Substitutions in a minibinder against a C4-type zinc ribbon protein

The target is a C4-type zinc ribbon domain-containing protein from Opitutus sp. ER46, possibly just one domain of it: MNQMMLTLLEAQKVLLTNSDPKANTPVIEALRAKVPAPVLAHFLRLVAQHRKGVAEVRNGVCSQCHIRLPASMAAVMVKSDDIHVCEQCGSFLVLADLPSAQPTPAPTAPKTPRARKYSRQLAA

The starting binder is a helical design of 66 residues: QNYREPRRIVEKLAKEDPELYKKARILFKIMRAEGGGSLEELKKKFRDFNEEYYRRFLRFVERELQ

The predicted pose of the binder on its target:
Amino acid sequence: MNQMMLTLLEAQKVLLTNSDPKANTPVIEALRAKVPAPVLAHFLRLVAQHRKGVAEVRNGVCSQCHIRLPASMAAVMVKSDDIHVCEQCGSFLVLADLPSAQPTPAPTAPKTPRARKYSRQLAA
Amino acid sequence: QNYREPRRIVEKLAKEDPELYKKARILFKIMRAEGGGSLEELKKKFRDFNEEYYRRFLRFVERELQ
Repeated sequence: MNQMMLTLLEAQKVLLTNSDPKANTPVIEALRAKVPAPVLAHFLRLVAQHRKGVAEVRNGVCSQCHIRLPASMAAVMVKSDDIHVCEQCGSFLVLADLPSAQPTPAPTAPKTPRARKYSRQLAA
Repeated sequence: QNYREPRRIVEKLAKEDPELYKKARILFKIMRAEGGGSLEELKKKFRDFNEEYYRRFLRFVERELQ
């Protein structure tokens, strides 16, 4: 499970239910510290169109466009913390809560030297 | 080969710069989702992401196009 996608999923619950720019500004600013700019820009573009920037996948089906993913992509999503994008609607994808004990990496490493390296800014 | 296609450039990174490859894969997927397909659009994504990765990507592209 990709932590960046979980962060975006939580934020979009607020952003899609509240169209007040002033109420949304702190949410967006918090995301800038956690999400690389090109990822955030794509997410916000979708949300501005009243679409899910991150869509849950349930039974191999994208919750934004309701089209079934290829079986190979669904299998890769179970095993990988890579970023996945729906080819039909462009939403980022996250699996619905998995009942199995799938490893969910904690990709935000302890920071040195974040001291540090920028652990989730795709660290340079 | 035609290195104007960003997919082929990204595929070559897998052996030569695996760290940059991980970033390039993500940025390429985003670009494709937005309807883009040009190397220039991928370069812009890198610039927005990180200046140092941007310079590394440009240097790699220049080497491959020689």

The site on the target takes in Ala37, Pro38, Val39, His42, Arg45 and Met73 in helices, Phe92 in a strand, and Pro36, Asp82, Ile83, Val85, Glu87 and Gly90 in loops. All structures and outcomes here are computed, so experiments might tell a different story. Each step modifies the best design so far, called the reference, and is judged against it. Substituted residues always belong to the binder.

Step 1 puts valine in place of Phe49, a helix 3 residue whose ring rests on the target's Pro36 and Pro38. Predicted affinity decreases, and the binder can no longer be placed reliably. Aromatic rings stack well on proline, and valine is probably too short to cover this patch. Phe49 stays.

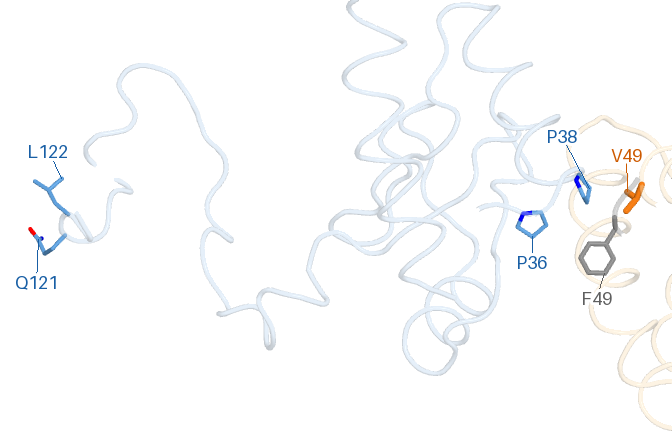
Valine (orange) in place of Phe49 (gray), with target residues Pro36, Pro38, Gln121 and Leu122 in blue. These views use one predicted model apiece and draw its polar contacts as dashes; the text follows the consensus of the predictions, so the two can differ.

Step 2 combines glutamine in place of Ala33, tyrosine in place of Glu34 and threonine in place of Lys45. On helix 2, Ala33 grazes the target's His42, Val85 and Gly90, while Glu34 hydrogen-bonds to target His42 and lies against it and Arg45. The binder's Lys45, on helix 3, brushes target Pro38. The variant is predicted to bind far worse and is dropped. It has no dependable binding geometry; crowding or a lost hydrogen bond could be responsible.

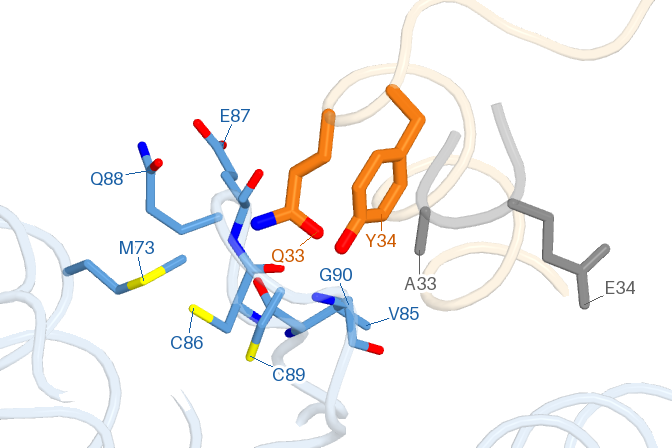
Tyrosine at 34 and glutamine at 33, laid onto the reference pose near target Met73, Val85, Glu87 and Gly90.

Step 3 tries arginine in place of Lys23, on helix 2 and without a lasting target contact. Predicted affinity is about the same, so the reference stands. The binder shifts, but arginine, which keeps the positive charge, finds no steady partner either.

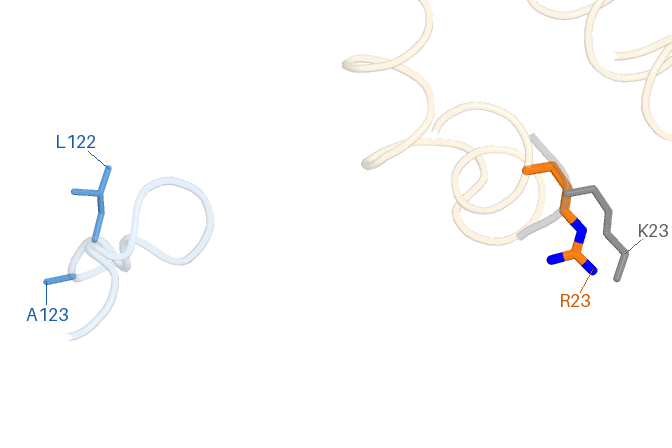
Arginine in place of Lys23, with target Leu122 and Ala123.

Step 4 places asparagine at 29, where lysine forms a salt bridge with target Asp82 and a hydrogen bond to the backbone of target Ile83. Predicted binding hardly changes, and lysine is retained. Asparagine leans on target Val85, while the binder's Glu34 loses its packing against target His42. The original polar links of Lys29 appear dispensable.

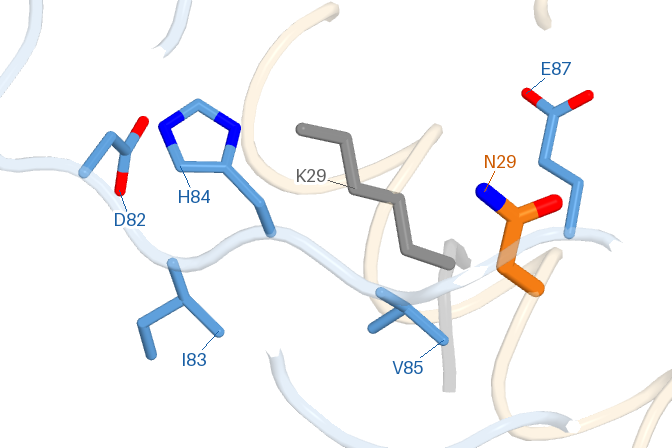
Asparagine in place of Lys29, with target Asp82, Ile83, Val85 and Glu87.

Step 5 brings leucine in place of Ile30, aspartate in place of Glu34 and leucine in place of Arg47. Ile30, on helix 2, nestles among the target's Val39, His42 and Phe92, Glu34 meets target His42 and Arg45, and Arg47 has no regular partner. The result is roughly level by the score and is not adopted. Leu30 trades target Val39 for Pro38, the shorter Asp34 only just reaches target His42, and the binder's Asp48 picks up target Pro38. Gains and losses may cancel.

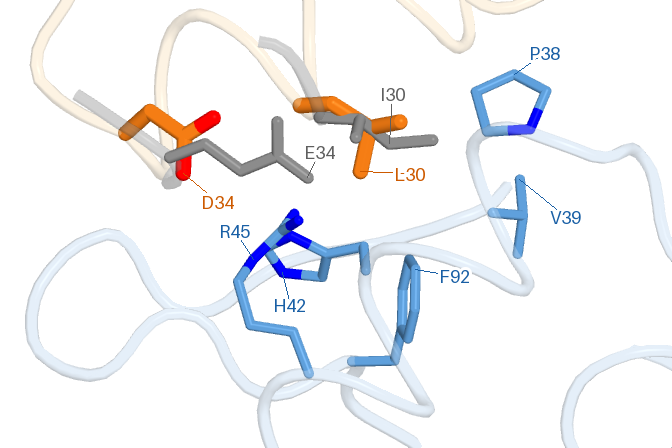
Leucine at 30 and aspartate at 34, with target Pro38, Val39, His42, Arg45 and Phe92.

Step 6 puts isoleucine in place of Arg25 and methionine in place of Arg32, both on helix 2. Arg25 skims target Asp82, and Arg32 has no stable contact. Predicted affinity increases, and this becomes the reference. Neither new side chain holds onto the target, so direct contacts do not explain the gain. The binder does shift: its Glu34 stops packing against target His42, and its Lys29 now rests on target Val85.

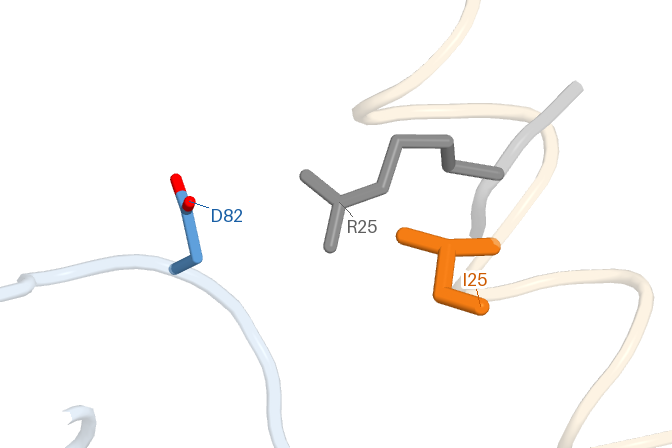
Isoleucine in place of Arg25, with target Asp82.

Step 7 tests alanine in place of Leu27 and leucine in place of Lys29, helix 2 residues that lie on target Pro38 and Val85 respectively. The pair is predicted to impair binding severely and is discarded. No trustworthy complex emerges. Since position 29 tolerated asparagine earlier, the lost cover over target Pro38 is the likelier cause, though it is not isolated.

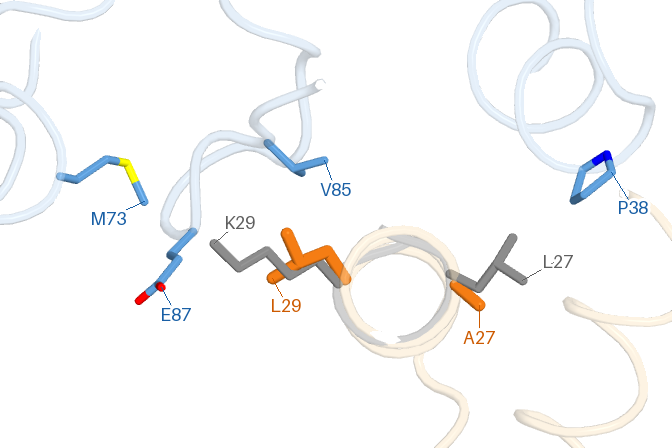
Leucine at 29 and alanine at 27, laid onto the reference pose with target Pro38, Met73, Val85 and Glu87.

Step 8 changes only that partner of target Pro38, with arginine in place of Leu27. Predicted affinity decreases sharply, the binder's placement becomes uncertain, and leucine stays. A long, charged side chain is presumably a poor match for the nonpolar proline ring.

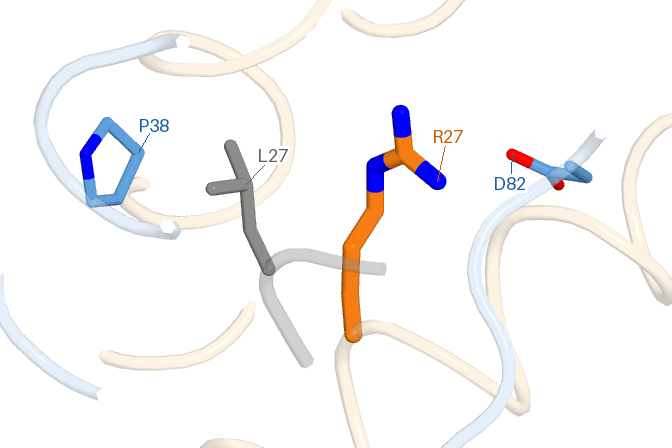
Arginine in place of Leu27, with target Pro38 and Asp82.

Step 9 puts threonine in place of Ile26, which sits against target Ile83 from helix 2. This is predicted to improve binding and is carried forward. Threonine keeps the packing and adds a hydrogen bond to the backbone of target Ile83. Elsewhere, the binder's Lys22 now meets target Asp82, and its Lys29 reaches target Glu87. Threonine plausibly suits this loop because it offers a methyl group for packing and a hydroxyl for the exposed backbone.

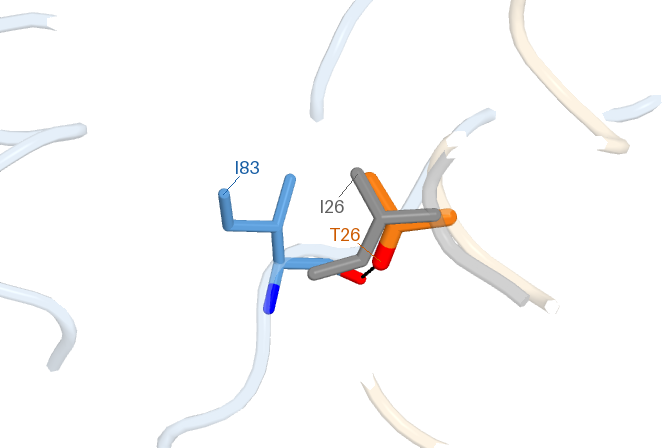
Threonine in place of Ile26, with target Ile83.

Step 10 introduces lysine in place of Ile30, tyrosine in place of Glu34 and isoleucine in place of Asp48. Ile30 occupies the target's Val39, His42 and Phe92 patch, Glu34 has a hydrogen bond to target His42 and a salt bridge with target Arg45, and Asp48 touches target Pro38. The variant is far inferior by the score and is set aside, with no reliable pose to inspect. Burying a charge at 30 and removing the acid at 34 could both be costly.

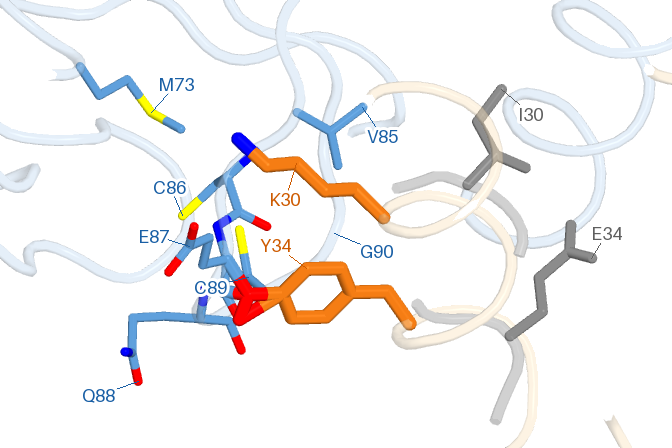
Tyrosine at 34 and lysine at 30, with target Met73, Val85, Glu87 and Gly90.

Step 11 has asparagine in place of Lys29 and threonine in place of both Ile30 and Glu34. Lys29 lies along target Val85 and forms a salt bridge with target Glu87, while the other two flank target His42. Predicted affinity decreases greatly, so the reference holds. The complex is poorly defined, perhaps because shortening these side chains together removes too much of the binding face.

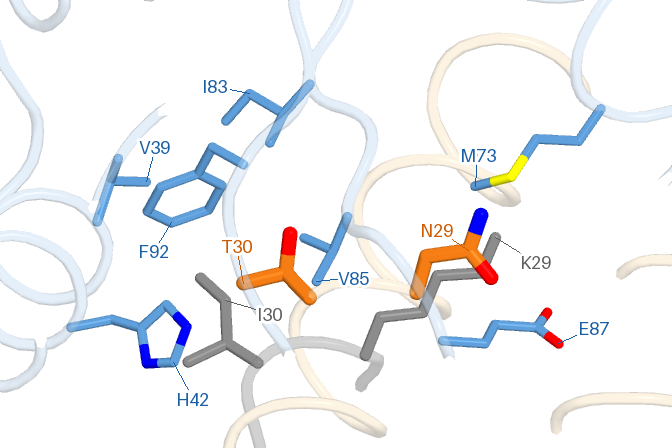
Threonine at 30 and asparagine at 29, with target Val39, His42, Val85, Glu87 and Phe92.

Step 12 uses phenylalanine in place of Leu27, isoleucine in place of Lys29 and leucine in place of Phe49. Leu27 and Phe49 share target Pro38, Phe49 also covers target Pro36, and Lys29 spans target Val85 and Glu87. This design is predicted to bind much worse and is rejected. It lacks a credible docked arrangement even though every new residue is hydrophobic, which suggests that shape or the lost charge matters.

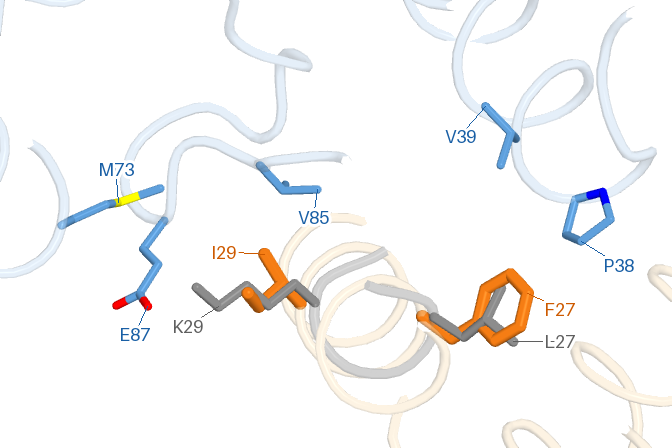
Isoleucine at 29 and phenylalanine at 27, laid onto the reference pose with target Pro38, Val39, Val85 and Glu87.

Step 13 puts aspartate in place of Lys22, the helix 2 neighbor of target Asp82, and serine in place of Lys45, which brushes target Pro38. Predicted affinity decreases steeply, and neither is kept. Asp22 sets a negative charge beside target Asp82, and Ser45 stays marginal. The binder's Lys29 loses its packing with target Glu87, though its Glu34 regains packing with target His42. Repulsion is a likely cause, but serine may contribute.

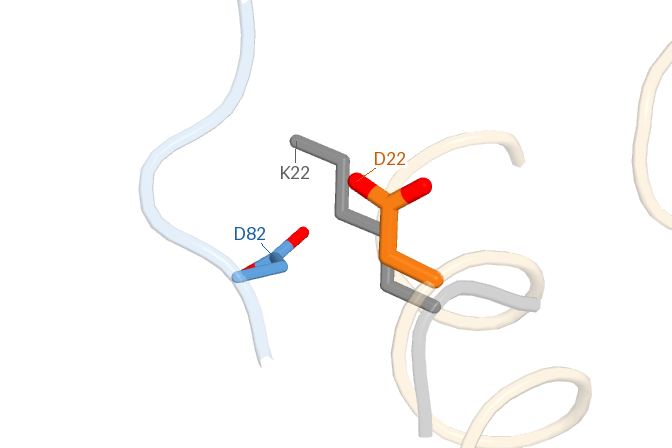
Aspartate in place of Lys22, with target Asp82.

Step 14 pairs threonine in place of Ile30, which contacts target Val39, His42 and Phe92, with tryptophan in place of Phe49, over the target's Pro36 and Pro38. Predicted binding is essentially unchanged, as is the reference. Thr30 lets go of target Val39, while Trp49 reaches it and keeps both prolines, and the binder's Glu34 settles against target His42. The larger ring may compensate for the smaller residue at 30.

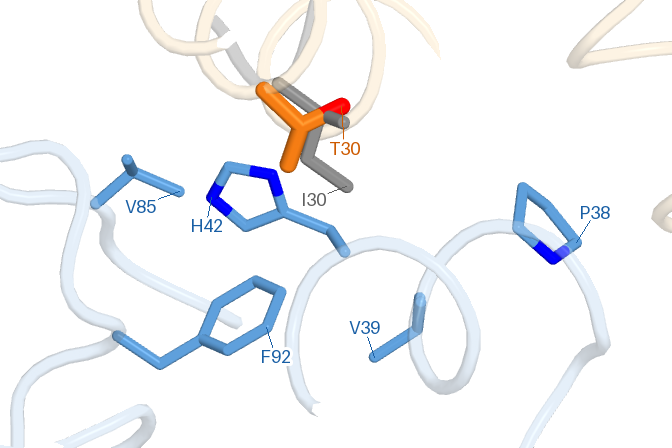
Threonine in place of Ile30, with target Pro38, Val39, His42, Val85 and Phe92.

Step 15 brings aspartate in place of Glu34, tyrosine in place of Lys45 and glutamine in place of Leu65. Glu34 engages the target's His42 and Arg45, Lys45 grazes target Pro38, and Leu65 on helix 4 has no steady contact. The set is predicted to impair binding heavily and is dropped. Asp34 keeps both the hydrogen bond and the salt bridge, losing only packing against target Arg45, and Tyr45 rests on target Pro38. These contacts leave so large a loss unexplained.

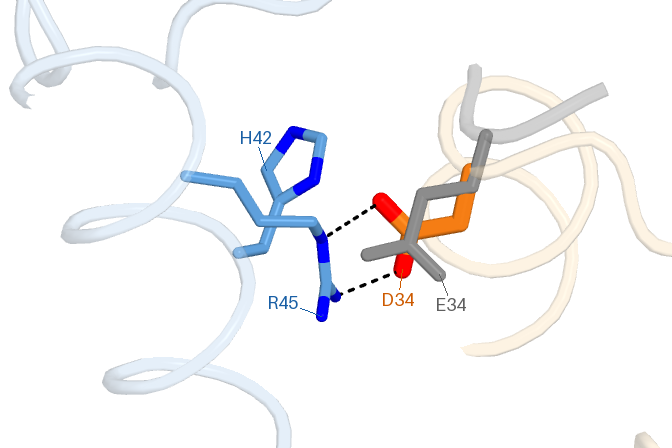
Aspartate in place of Glu34, with target His42 and Arg45.

Step 16 tries glutamate in place of Lys45, at the fringe of target Pro38, and tyrosine in place of Phe49, on target Pro36 and Pro38. By the score it is far inferior, and the reference stands. Both positions keep their contacts, and the binder's Glu34 adds packing with target His42, so the cause is not evident. The added hydroxyl or the reversed charge could be at fault.

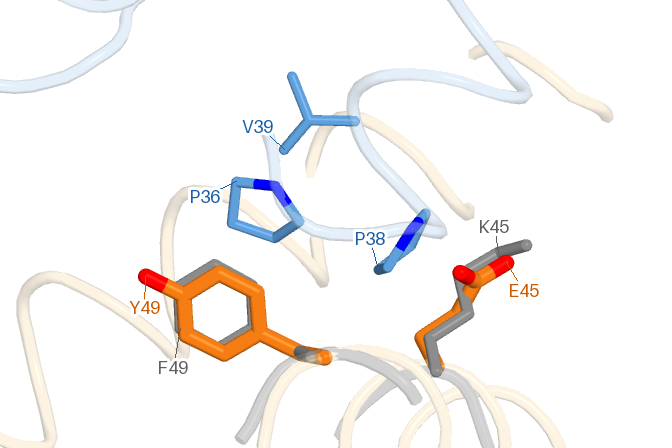
Tyrosine at 49 and glutamate at 45, with target Pro36, Pro38 and Val39.

Step 17 puts arginine in place of Glu11, a helix 1 residue with no persistent target contact. Predicted affinity holds about steady, and the substitution is not taken up. Arginine also stays clear of the target, which probably explains the indifference.

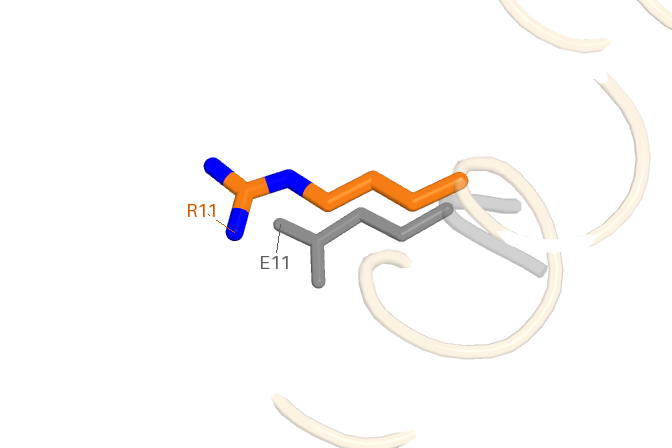
Arginine in place of Glu11, with no target residue near enough to draw.

Step 18 has threonine in place of Leu27, on target Pro38, and alanine in place of Ile30, on target Val39, His42 and Phe92. The variant is predicted to bind far worse and is discarded. No convincing pose remains, probably because both side chains give up nonpolar bulk at the center of the interface.

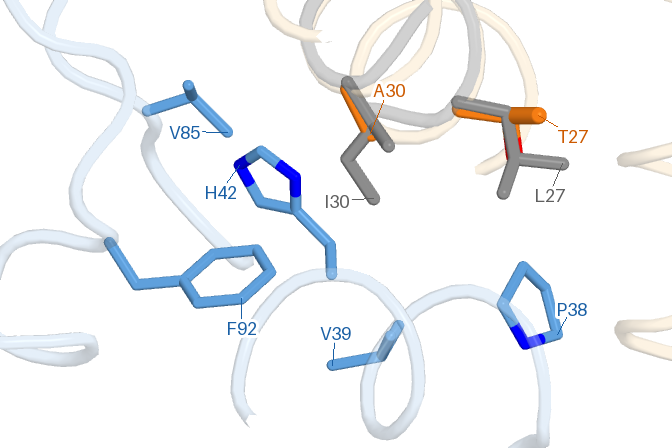
Alanine at 30 and threonine at 27, laid onto the reference pose with target Pro38, Val39, His42 and Phe92.

Step 19 combines arginine in place of Glu11, leucine in place of Lys45 and proline in place of Glu51 on helix 4. Of the old residues, only Lys45 keeps even a light contact, with target Pro38. Predicted affinity increases, and all three are kept. Leu45 still only skims that proline, Arg11 and Pro51 find no steady partner, and the binder's Glu34 regains packing against target His42. Arginine alone made little difference, which points toward Leu45, Pro51 or the combination, but the contacts do not settle it.

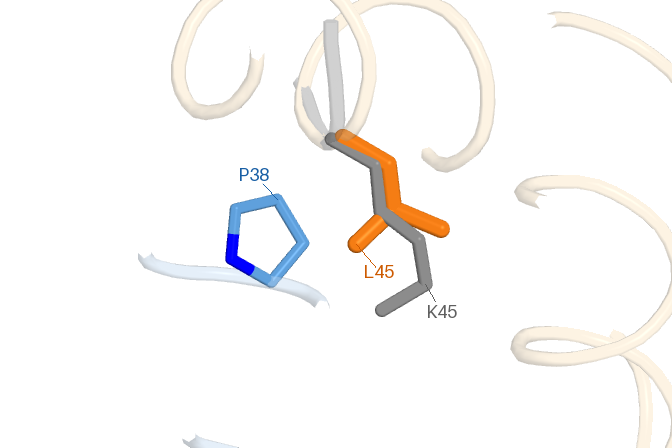
Leucine in place of Lys45, with target Pro38.

The best design carries Arg11, Ile25, Thr26, Met32, Leu45 and Pro51. It is predicted to bind far better than the start, with a confidently modelled interface: QNYREPRRIVRKLAKEDPELYKKAITLFKIMMAEGGGSLEELKKLFRDFNPEYYRRFLRFVERELQ

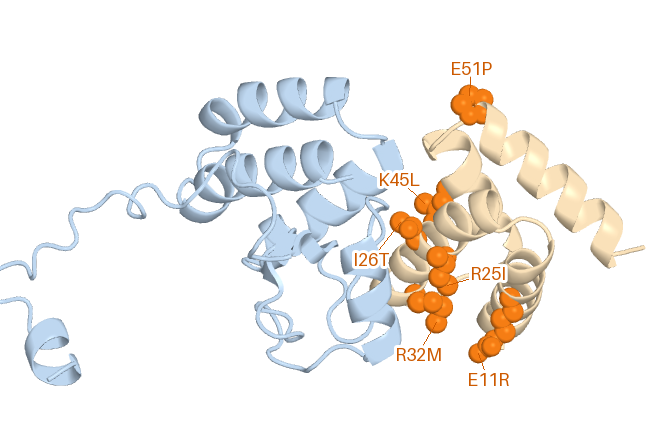
The final complex, with the target pale blue, the binder pale orange and side chains that differ from the start as orange spheres.

The predictions favor a nonpolar core over the target's Pro36, Pro38, Val39 and Phe92. On the binder, that means leucine at 27, a sizeable aliphatic residue at 30 and phenylalanine at 49, with Asp48 alongside. Tryptophan at 49 with threonine at 30 is tolerated as a pair. Around this core they favor polar partners: Thr26 for the backbone of target Ile83, Lys22 and Lys23 for salt bridges with target Asp82, Lys29 for target Val85 and Glu87, and Glu34 for target His42 and Arg45. Of these, only threonine at 26 has a gain shown by a lone substitution.

They disfavor arginine at 27 and valine at 49. On the weaker evidence of combined substitutions, they also argue against an acid at 22, lysine at 30, tyrosine at 34, and shrinking several of the central helix 2 side chains at once.